# Designing an antibody against a RelE/ParE family toxin

The target is a bacterial type II toxin-antitoxin system RelE/ParE family toxin.

Target sequence: MTQAWQVVFYELPSGRCPVAEFITAQSKSDQALILAELDELQAFGPFPRGNKLRPLRGRLWELRFRGSRCPYRFLFFRASERKIVVVHAFCKQSRKTPQRDLELALRRMREYLSRN

Starting antibody Fv, with heavy (HC) and light (LC) chains each numbered sequentially: VH: DVQLQESGPSLVKPSQTLSLTCSVTGDSVLDDLWSWIRKFPGNRLEYMGYVYGPDYTYYNPSLKSRISITRDTSKNQYYLDLNSVTTEDTATYYCANPYDYYWGQGTLVTVSA VL: DIVLTQSPATLSVTPGNSVSLSCRASQSISLDLHWYQQKSHESPRLLIKYASTLQSGIPSRFSGSGSGTDFTLSINSVETEDFGMYFCQQEYTLNYTFGGGTKLEIK

Co-folded model of the target and the binder:
Amino acid sequence: MTQAWQVVFYELPSGRCPVAEFITAQSKSDQALILAELDELQAFGPFPRGNKLRPLRGRLWELRFRGSRCPYRFLFFRASERKIVVVHAFCKQSRKTPQRDLELALRRMREYLSRN
Amino acid sequence: DVQLQESGPSLVKPSQTLSLTCSVTGDSVLDDLWSWIRKFPGNRLEYMGYVYGPDYTYYNPSLKSRISITRDTSKNQYYLDLNSVTTEDTATYYCANPYDYYWGQGTLVTVSA
Amino acid sequence: DIVLTQSPATLSVTPGNSVSLSCRASQSISLDLHWYQQKSHESPRLLIKYASTLQSGIPSRFSGSGSGTDFTLSINSVETEDFGMYFCQQEYTLNYTFGGGTKLEIK
Repeated sequence: MTQAWQVVFYELPSGRCPVAEFITAQSKSDQALILAELDELQAFGPFPRGNKLRPLRGRLWELRFRGSRCPYRFLFFRASERKIVVVHAFCKQSRKTPQRDLELALRRMREYLSRN
Repeated sequence: DVQLQESGPSLVKPSQTLSLTCSVTGDSVLDDLWSWIRKFPGNRLEYMGYVYGPDYTYYNPSLKSRISITRDTSKNQYYLDLNSVTTEDTATYYCANPYDYYWGQGTLVTVSA
Repeated sequence: DIVLTQSPATLSVTPGNSVSLSCRASQSISLDLHWYQQKSHESPRLLIKYASTLQSGIPSRFSGSGSGTDFTLSINSVETEDFGMYFCQQEYTLNYTFGGGTKLEIK
């Protein structure tokens, strides 16, 4: 029997959780939308389906969907023990993922995977 | 613990299809990234491709017209088919999960007439 | 494809001496480089991930450094169990590639 996936948010060394902060800064209707999309990611796993998930670089993937104010992007990777680690979230203003957002997500991913 | 073991023929004739099986224990072939890698006689390694989750497959562009990677969830196995082989396909073939760094023991396949 | 060039192809060393193995990438791959050891008739074993992170269970005489295009695996005070092949591998693109390898052998 396939075990369930768990969506978790990356925590900085300080204990701050930038993804959670990003979510709580959105409108209540968009927070509900975001949580529903993350629940779907948890239910079906980190695997490509439709056009919602896109590979970016290495192990990093992008979950994308439209909100009331912006097209949201949630950057994540698959980790051991069936975890989906969301490292970064932002409101996309162009077709291409900005290089700064990509590099931040990759740095957080490498830090997480280096913990052994 | 995850373990991977290759099986299949050690000798294949040119122009035939090379078919290998990877048996996986300790994880599901449906739920992770499962790949094939080969090592040529000169110690050159080549990443051949993978399956990831239920529906996603990636193939090395140099092999894309000849390679197929499939799986059978009831047997918890995944497979390599490489069509139209030549002597240049002689190599040791490994199944692997590179995300968690699991490798099979490897199986040597010789392509000769 | 991202080409990884390893040098030297063969490195002969007396046990107890220190060595450095080079891996150069044809374009920047940031920190997305891993090092493997492979002994005869064995599967590759991960030594270093993401350029410099020592894998659990690997002796501390192994270390990695570098970023971008130039990467180094160092072995301080080589032991007899260290002889074999060493490969670098990039994870920067979906089409993962390997270096041509360095054979470490007894002098």

All structures and binding effects here are computed predictions, not measurements.

## Mutant 1

Q: What do HC Tyr52Ser and HC Tyr101Phe do to the starting design, our first parent?

A: Predicted binding is much weaker. HC Tyr52 rested against target Phe47 and Trp61, and HC Tyr101 hydrogen-bonded to target Arg59. The mutant cannot be placed reliably, perhaps because it loses both an aromatic ring and a bonding hydroxyl.

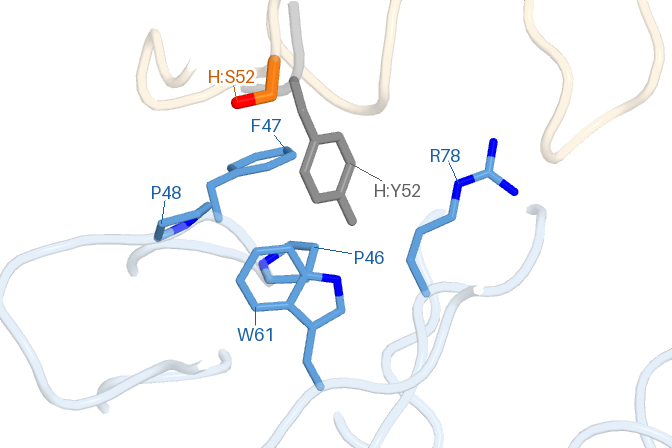
HC Tyr52Ser near Phe47 and Trp61, with the old side chain gray, the new one orange and target residues blue. Here and below, any dashes link polar atoms that lie close in one sampled model; the description keeps to bonds found in a majority of the models.

## Mutant 2

Q: What about HC Tyr99Glu with LC Lys49Gln, Thr53His and Tyr92Ile?

A: Predicted affinity decreases sharply. In the parent, these positions hydrogen-bond to target Arg59, Leu113 and Asn116, Ser114, and Arg57, respectively. With the mutant's pose uncertain, no single swap can be blamed.

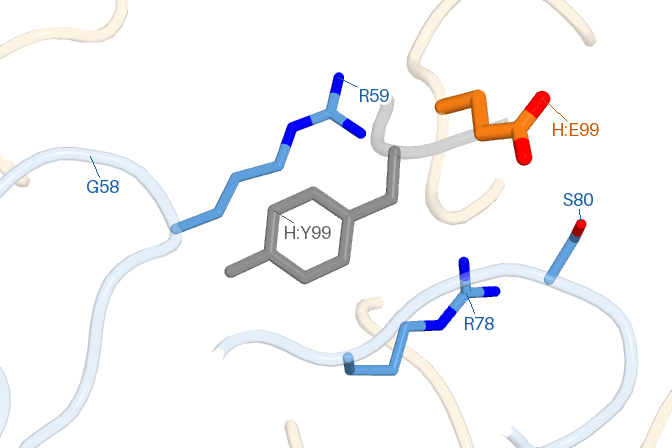
HC Tyr99Glu near target Arg59 and Arg78.

## Mutant 3

Q: How does HC Asp31Glu fare alongside LC Ser30His, Glu91Pro and Leu94Tyr?

A: The set is predicted to destabilize the complex greatly. No dependable pose emerges. Glutamate preserves the charge that HC Asp31 offered target Arg82, but proline cannot replace LC Glu91's salt bridge to target Arg59. LC Ser30's hydrogen bond to target Arg110 is also at risk.

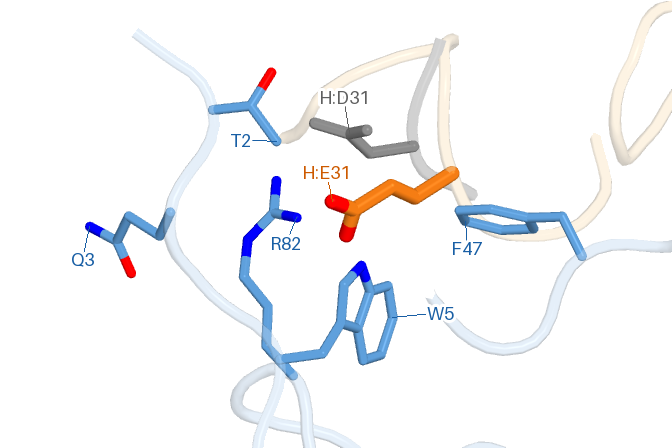
HC Asp31Glu near target Phe47 and Arg82.

## Mutant 4

Q: What follows from LC Tyr50Trp and Ser56Leu?

A: Predicted affinity is far lower. LC Tyr50 hydrogen-bonded to target Arg59 and lay against Arg110 and Leu113, while LC Ser56 only grazed the target. Tryptophan is bulkier and lacks the hydroxyl, which may explain why no clear binding mode appears.

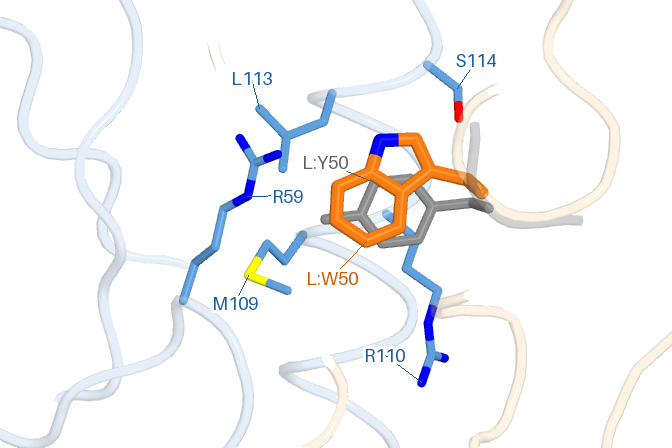
LC Tyr50Trp near target Arg59, Arg110 and Leu113.

## Mutant 5

Q: What happens with HC Asp31Arg and Tyr99Leu?

A: The pair is predicted to strengthen binding, and this mutant becomes the parent. HC Leu99 keeps the backbone hydrogen bond to target Arg59 and the packing against Arg59 and Arg78, so a ring seems unnecessary there. HC Arg31 trades a salt bridge with target Arg82 for a backbone hydrogen bond, despite their like charges.

Elsewhere, LC Tyr92 gains a backbone bond to target Gly58, and LC Lys49 loses its bond to target Asn116. These mixed changes do not clearly explain the gain.

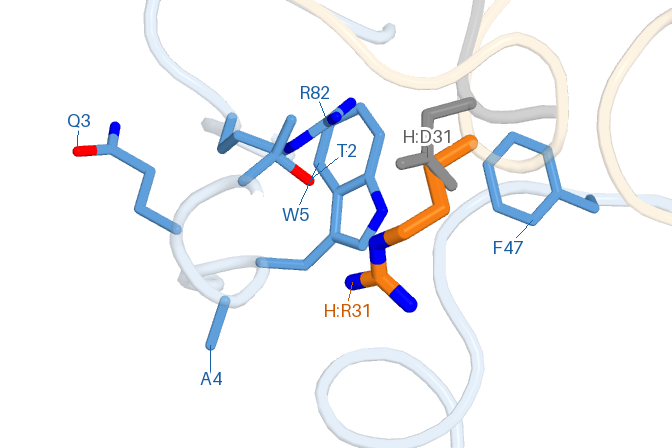
HC Asp31Arg near target Phe47 and Arg82.

## Mutant 6

Q: How do HC Arg31His and Tyr52Leu combine with LC Leu31Thr and Tyr50Phe?

A: They are predicted to weaken binding severely. The pose becomes unreliable. Possible costs include HC Tyr52's aromatic packing against target Phe47 and Trp61, LC Leu31's contact with target Arg110, and LC Tyr50's hydrogen bond to target Arg59.

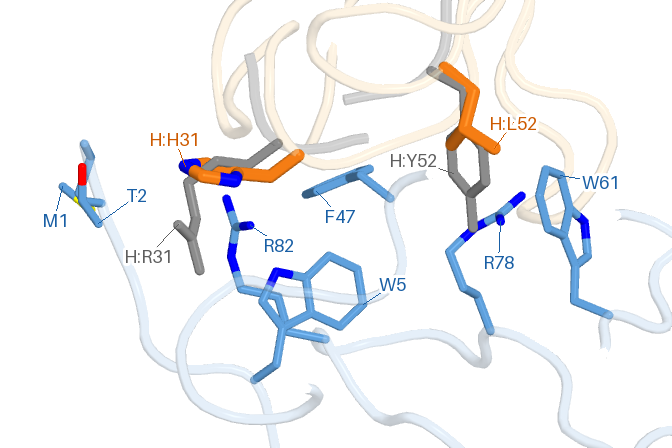
HC Arg31His and Tyr52Leu near target Phe47, Trp61 and Arg82.

## Mutant 7

Q: What comes of HC Asp27Met, Ser28Gln and Asp32Gly with LC Glu91Leu?

A: Predicted affinity decreases steeply. HC Asp27, HC Asp32 and LC Glu91 formed salt bridges with target Arg82, Arg78 and Arg59, respectively. Removing those negative charges from opposite a basic surface plausibly leaves the mutant without a settled pose.

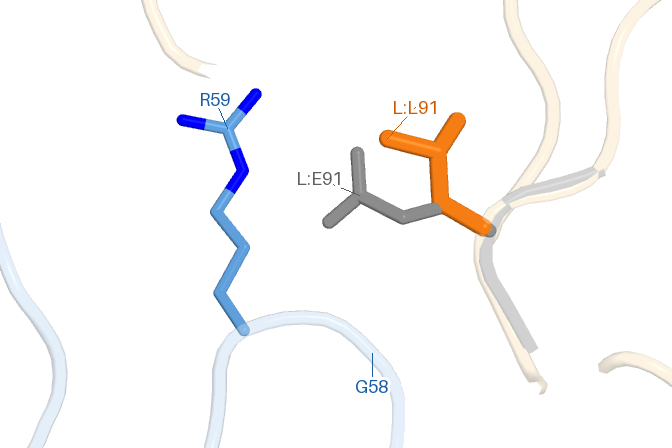
LC Glu91Leu near target Gly58 and Arg59.

## Mutant 8

Q: What do HC Val29Asp and LC Leu94Asn change?

A: Predicted affinity increases, and both swaps are carried forward. HC Val29 had no lasting contact, whereas aspartate accepts a hydrogen bond from target Trp5 and packs against Gln3 and Phe47. HC Ser28 gains a backbone bond to target Gln3, and HC Arg31 turns toward target Phe44 and Phe47, easing its like-charge encounter with Arg82.

LC Asn94 and HC Pro54 make less contact with the target than those positions did before. The HC loop's new contacts probably drive the gain, though neither swap is tested alone.

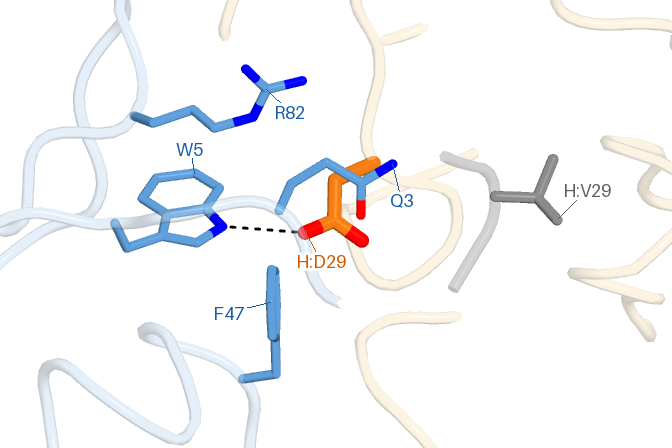
HC Val29Asp near target Gln3, Trp5 and Phe47.

## Mutant 9

Q: What is the effect of HC Leu33Asn and LC Thr93Asp?

A: Predicted binding is essentially unchanged, so the parent stays. Neither position touches the target consistently, before or after. HC Ser28 and Asp29 lose contacts with target Gln3 at no evident cost.

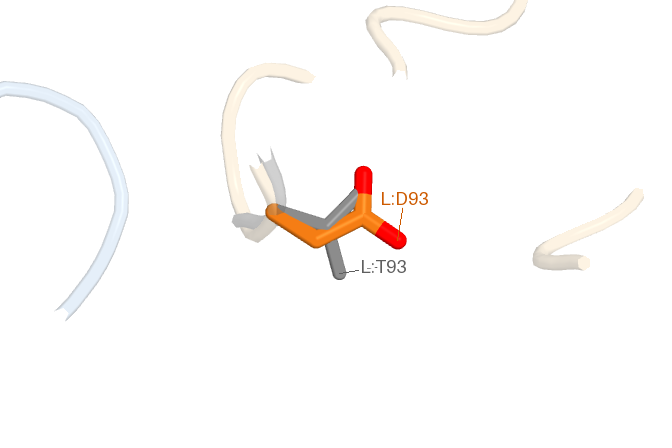
LC Thr93Asp, with no target residue close enough to draw.

## Mutant 10

Q: And if LC Thr93Asp is paired with HC Leu30Ser?

A: Predicted affinity stays about level, and the parent is retained. Both positions again lack steady target contacts. HC Asp29 stops packing against target Gln3, suggesting that this contact matters little.

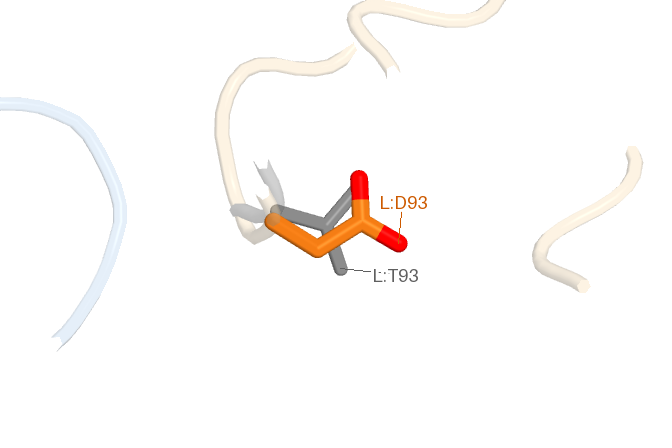
LC Thr93Asp, with no target residue in drawing range.

## Mutant 11

Q: How does the parent respond to HC Leu99Ile and LC Ser56Leu?

A: Predicted binding is far weaker. HC Leu99 lay against target Arg59 and Arg78, while LC Ser56 just brushed target Asn116. Isoleucine branches next to the backbone and might disturb the hydrogen bond to Arg59, but the pose is too uncertain to tell.

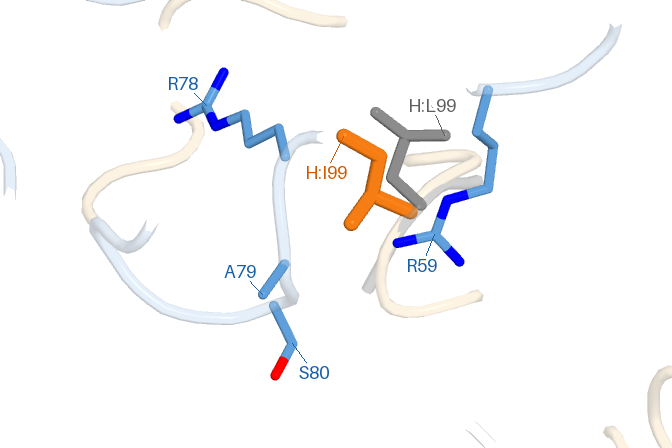
HC Leu99Ile near target Arg59 and Arg78.

## Mutant 12

Q: What results from HC Asp100Thr and LC Leu31Asn?

A: These swaps are predicted to destabilize the complex markedly. No trustworthy pose remains. Threonine cannot form HC Asp100's salt bridge with target Arg78, and asparagine offers target Arg110 less nonpolar surface than LC Leu31 did.

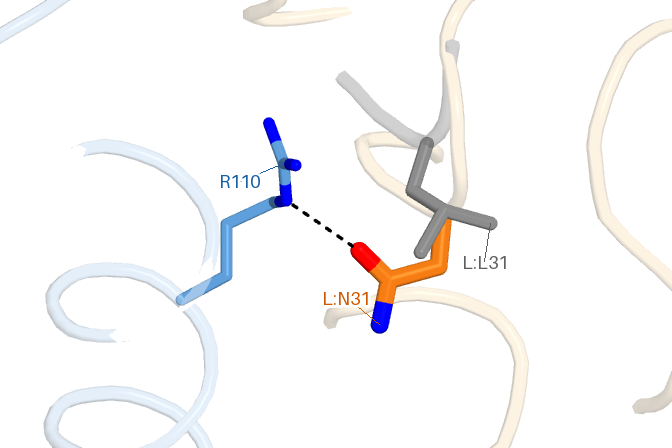
LC Leu31Asn beside target Arg110.

## Mutant 13

Q: Where do HC Gly53Leu and LC Tyr92Gln lead?

A: Predicted affinity is much lower. The mutant's placement is unresolved. Leucine may crowd target Phe47 and Pro48, which HC Gly53 skimmed, and glutamine lacks the ring that LC Tyr92 laid against target Arg57.

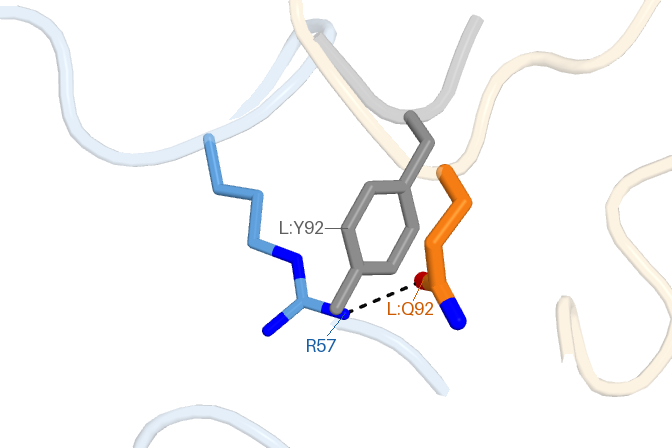
LC Tyr92Gln beside target Arg57.

## Mutant 14

Q: What if HC Leu99Ile comes with LC Ser56Asp?

A: This pair is predicted to weaken binding greatly. Again the pose is unclear. Similar results with two different partners cast suspicion on HC Ile99, next to target Arg59, although LC Ser56 is replaced both times and could matter too.

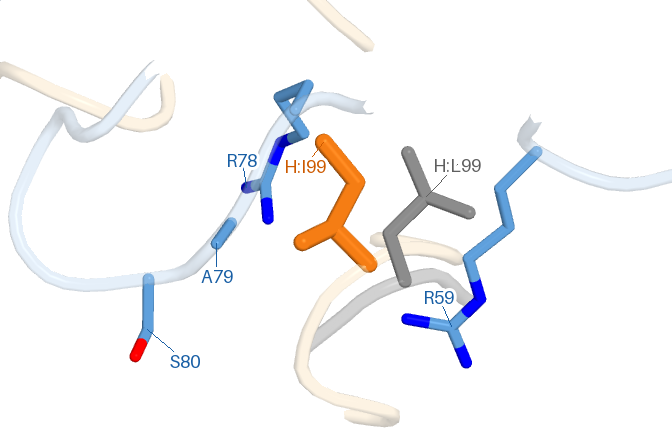
HC Leu99Ile near target Arg59, Arg78 and Ser80.

## Mutant 15

Q: What do HC Asp27Phe, Pro98Gln and Asp100Gly do with LC Tyr50Arg?

A: Predicted affinity decreases drastically. The swaps remove the acids paired with target Arg82 and Arg78 and put a positive charge where LC Tyr50 packed against target Arg110. Poorer charge matching may be why no convincing pose is found.

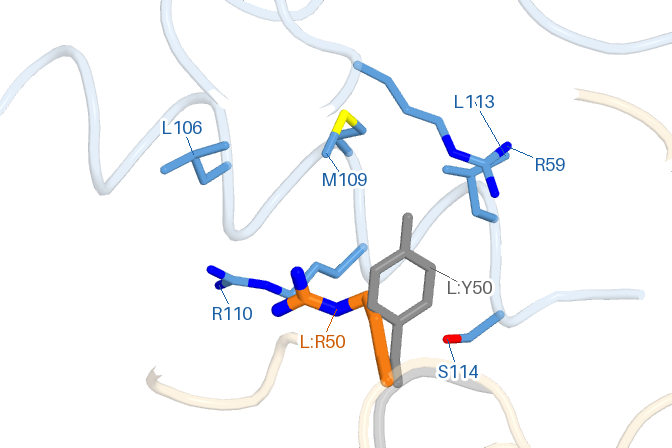
LC Tyr50Arg near target Arg59, Arg110 and Leu113.

## Mutant 16

Q: How do HC Leu33Asn, Pro54Phe and Pro98Leu fare with LC Thr93Asp?

A: Together they are predicted to stabilize the complex, making this the new parent. HC Leu98, like the proline, only grazes target Arg59, and the other three new residues make no steady contact. However, HC Tyr52 gains a hydrogen bond to the backbone of target Pro46, and HC Asp100 now packs against target Ser80.

HC Leu33Asn and LC Thr93Asp were neutral in mutant 9, so replacing one or both prolines may let the loops settle better.

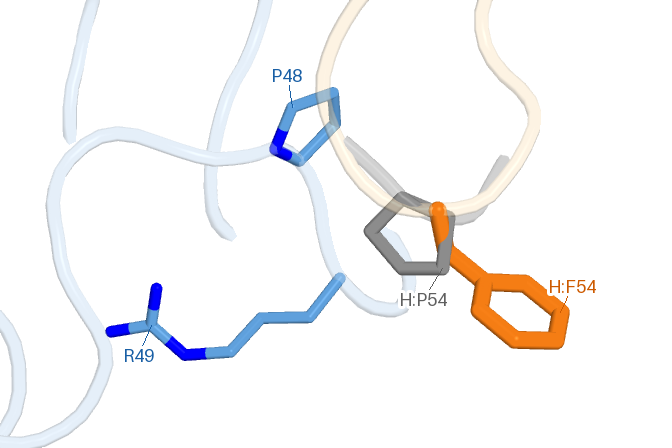
HC Pro54Phe near target Pro48 and Arg49.

## Mutant 17

Q: What about HC Asp29His and Arg31Leu?

A: Predicted binding is weaker, so the parent stands. Both new residues still touch target Phe47, but HC His29 lies against target Trp5 and Arg82 without aspartate's hydrogen bond to Trp5. Contacts with target Gln3 and Ser80 and some packing against Arg59 also disappear. Packing alone seems a poor substitute for the lost bond.

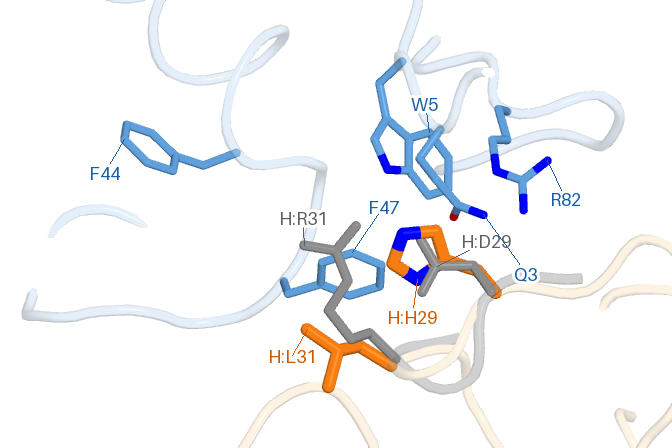
HC Asp29His and Arg31Leu near target Trp5, Phe47 and Arg82.

## What the target wants

Mutant 16 is the best design, with a confident modelled interface and far higher predicted affinity than the start. It accumulates the swaps of mutants 5, 8 and 16.

Final sequence: VH: DVQLQESGPSLVKPSQTLSLTCSVTGDSDLRDNWSWIRKFPGNRLEYMGYVYGFDYTYYNPSLKSRISITRDTSKNQYYLDLNSVTTEDTATYYCANLLDYYWGQGTLVTVSA VL: DIVLTQSPATLSVTPGNSVSLSCRASQSISLDLHWYQQKSHESPRLLIKYASTLQSGIPSRFSGSGSGTDFTLSINSVETEDFGMYFCQQEYDNNYTFGGGTKLEIK

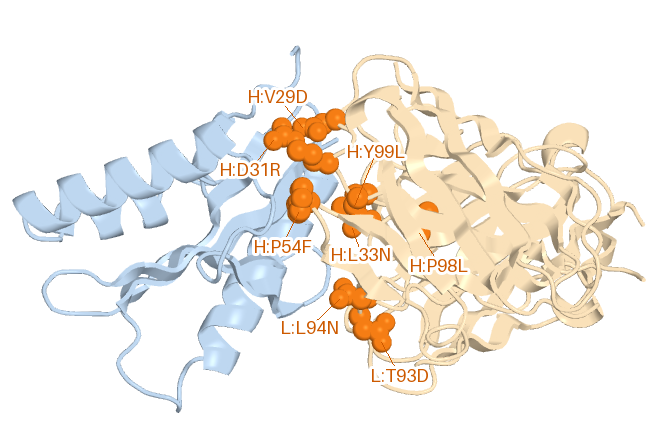
The final complex, with the target pale blue, the binder pale orange and side chains that differ from the start as orange spheres.

The predictions favor acids facing the target's arginines: HC Asp27 at Arg82, HC Asp32 and Asp100 at Arg78, LC Glu91 at Arg59, and LC Asp32 at Arg110. They also favor tyrosines that pack or hydrogen-bond: HC Tyr52 and Tyr56 on the target's Phe47, Pro48 and Trp61 patch, HC Tyr101 and LC Tyr50 at Arg59, and LC Tyr92 at Arg57.

Leucine suits HC 99 and LC 31, against target arginine side chains, and a hydrogen-bond acceptor suits HC 29, beside target Trp5. HC 30, HC 33 and LC 93 appear tolerant.

The predictions argue against removing the salt-bridging acids, replacing the contact tyrosines at HC 52, HC 101, LC 50 and LC 92, or putting isoleucine at HC 99. Since every mutant combines swaps, each single-position preference remains an inference.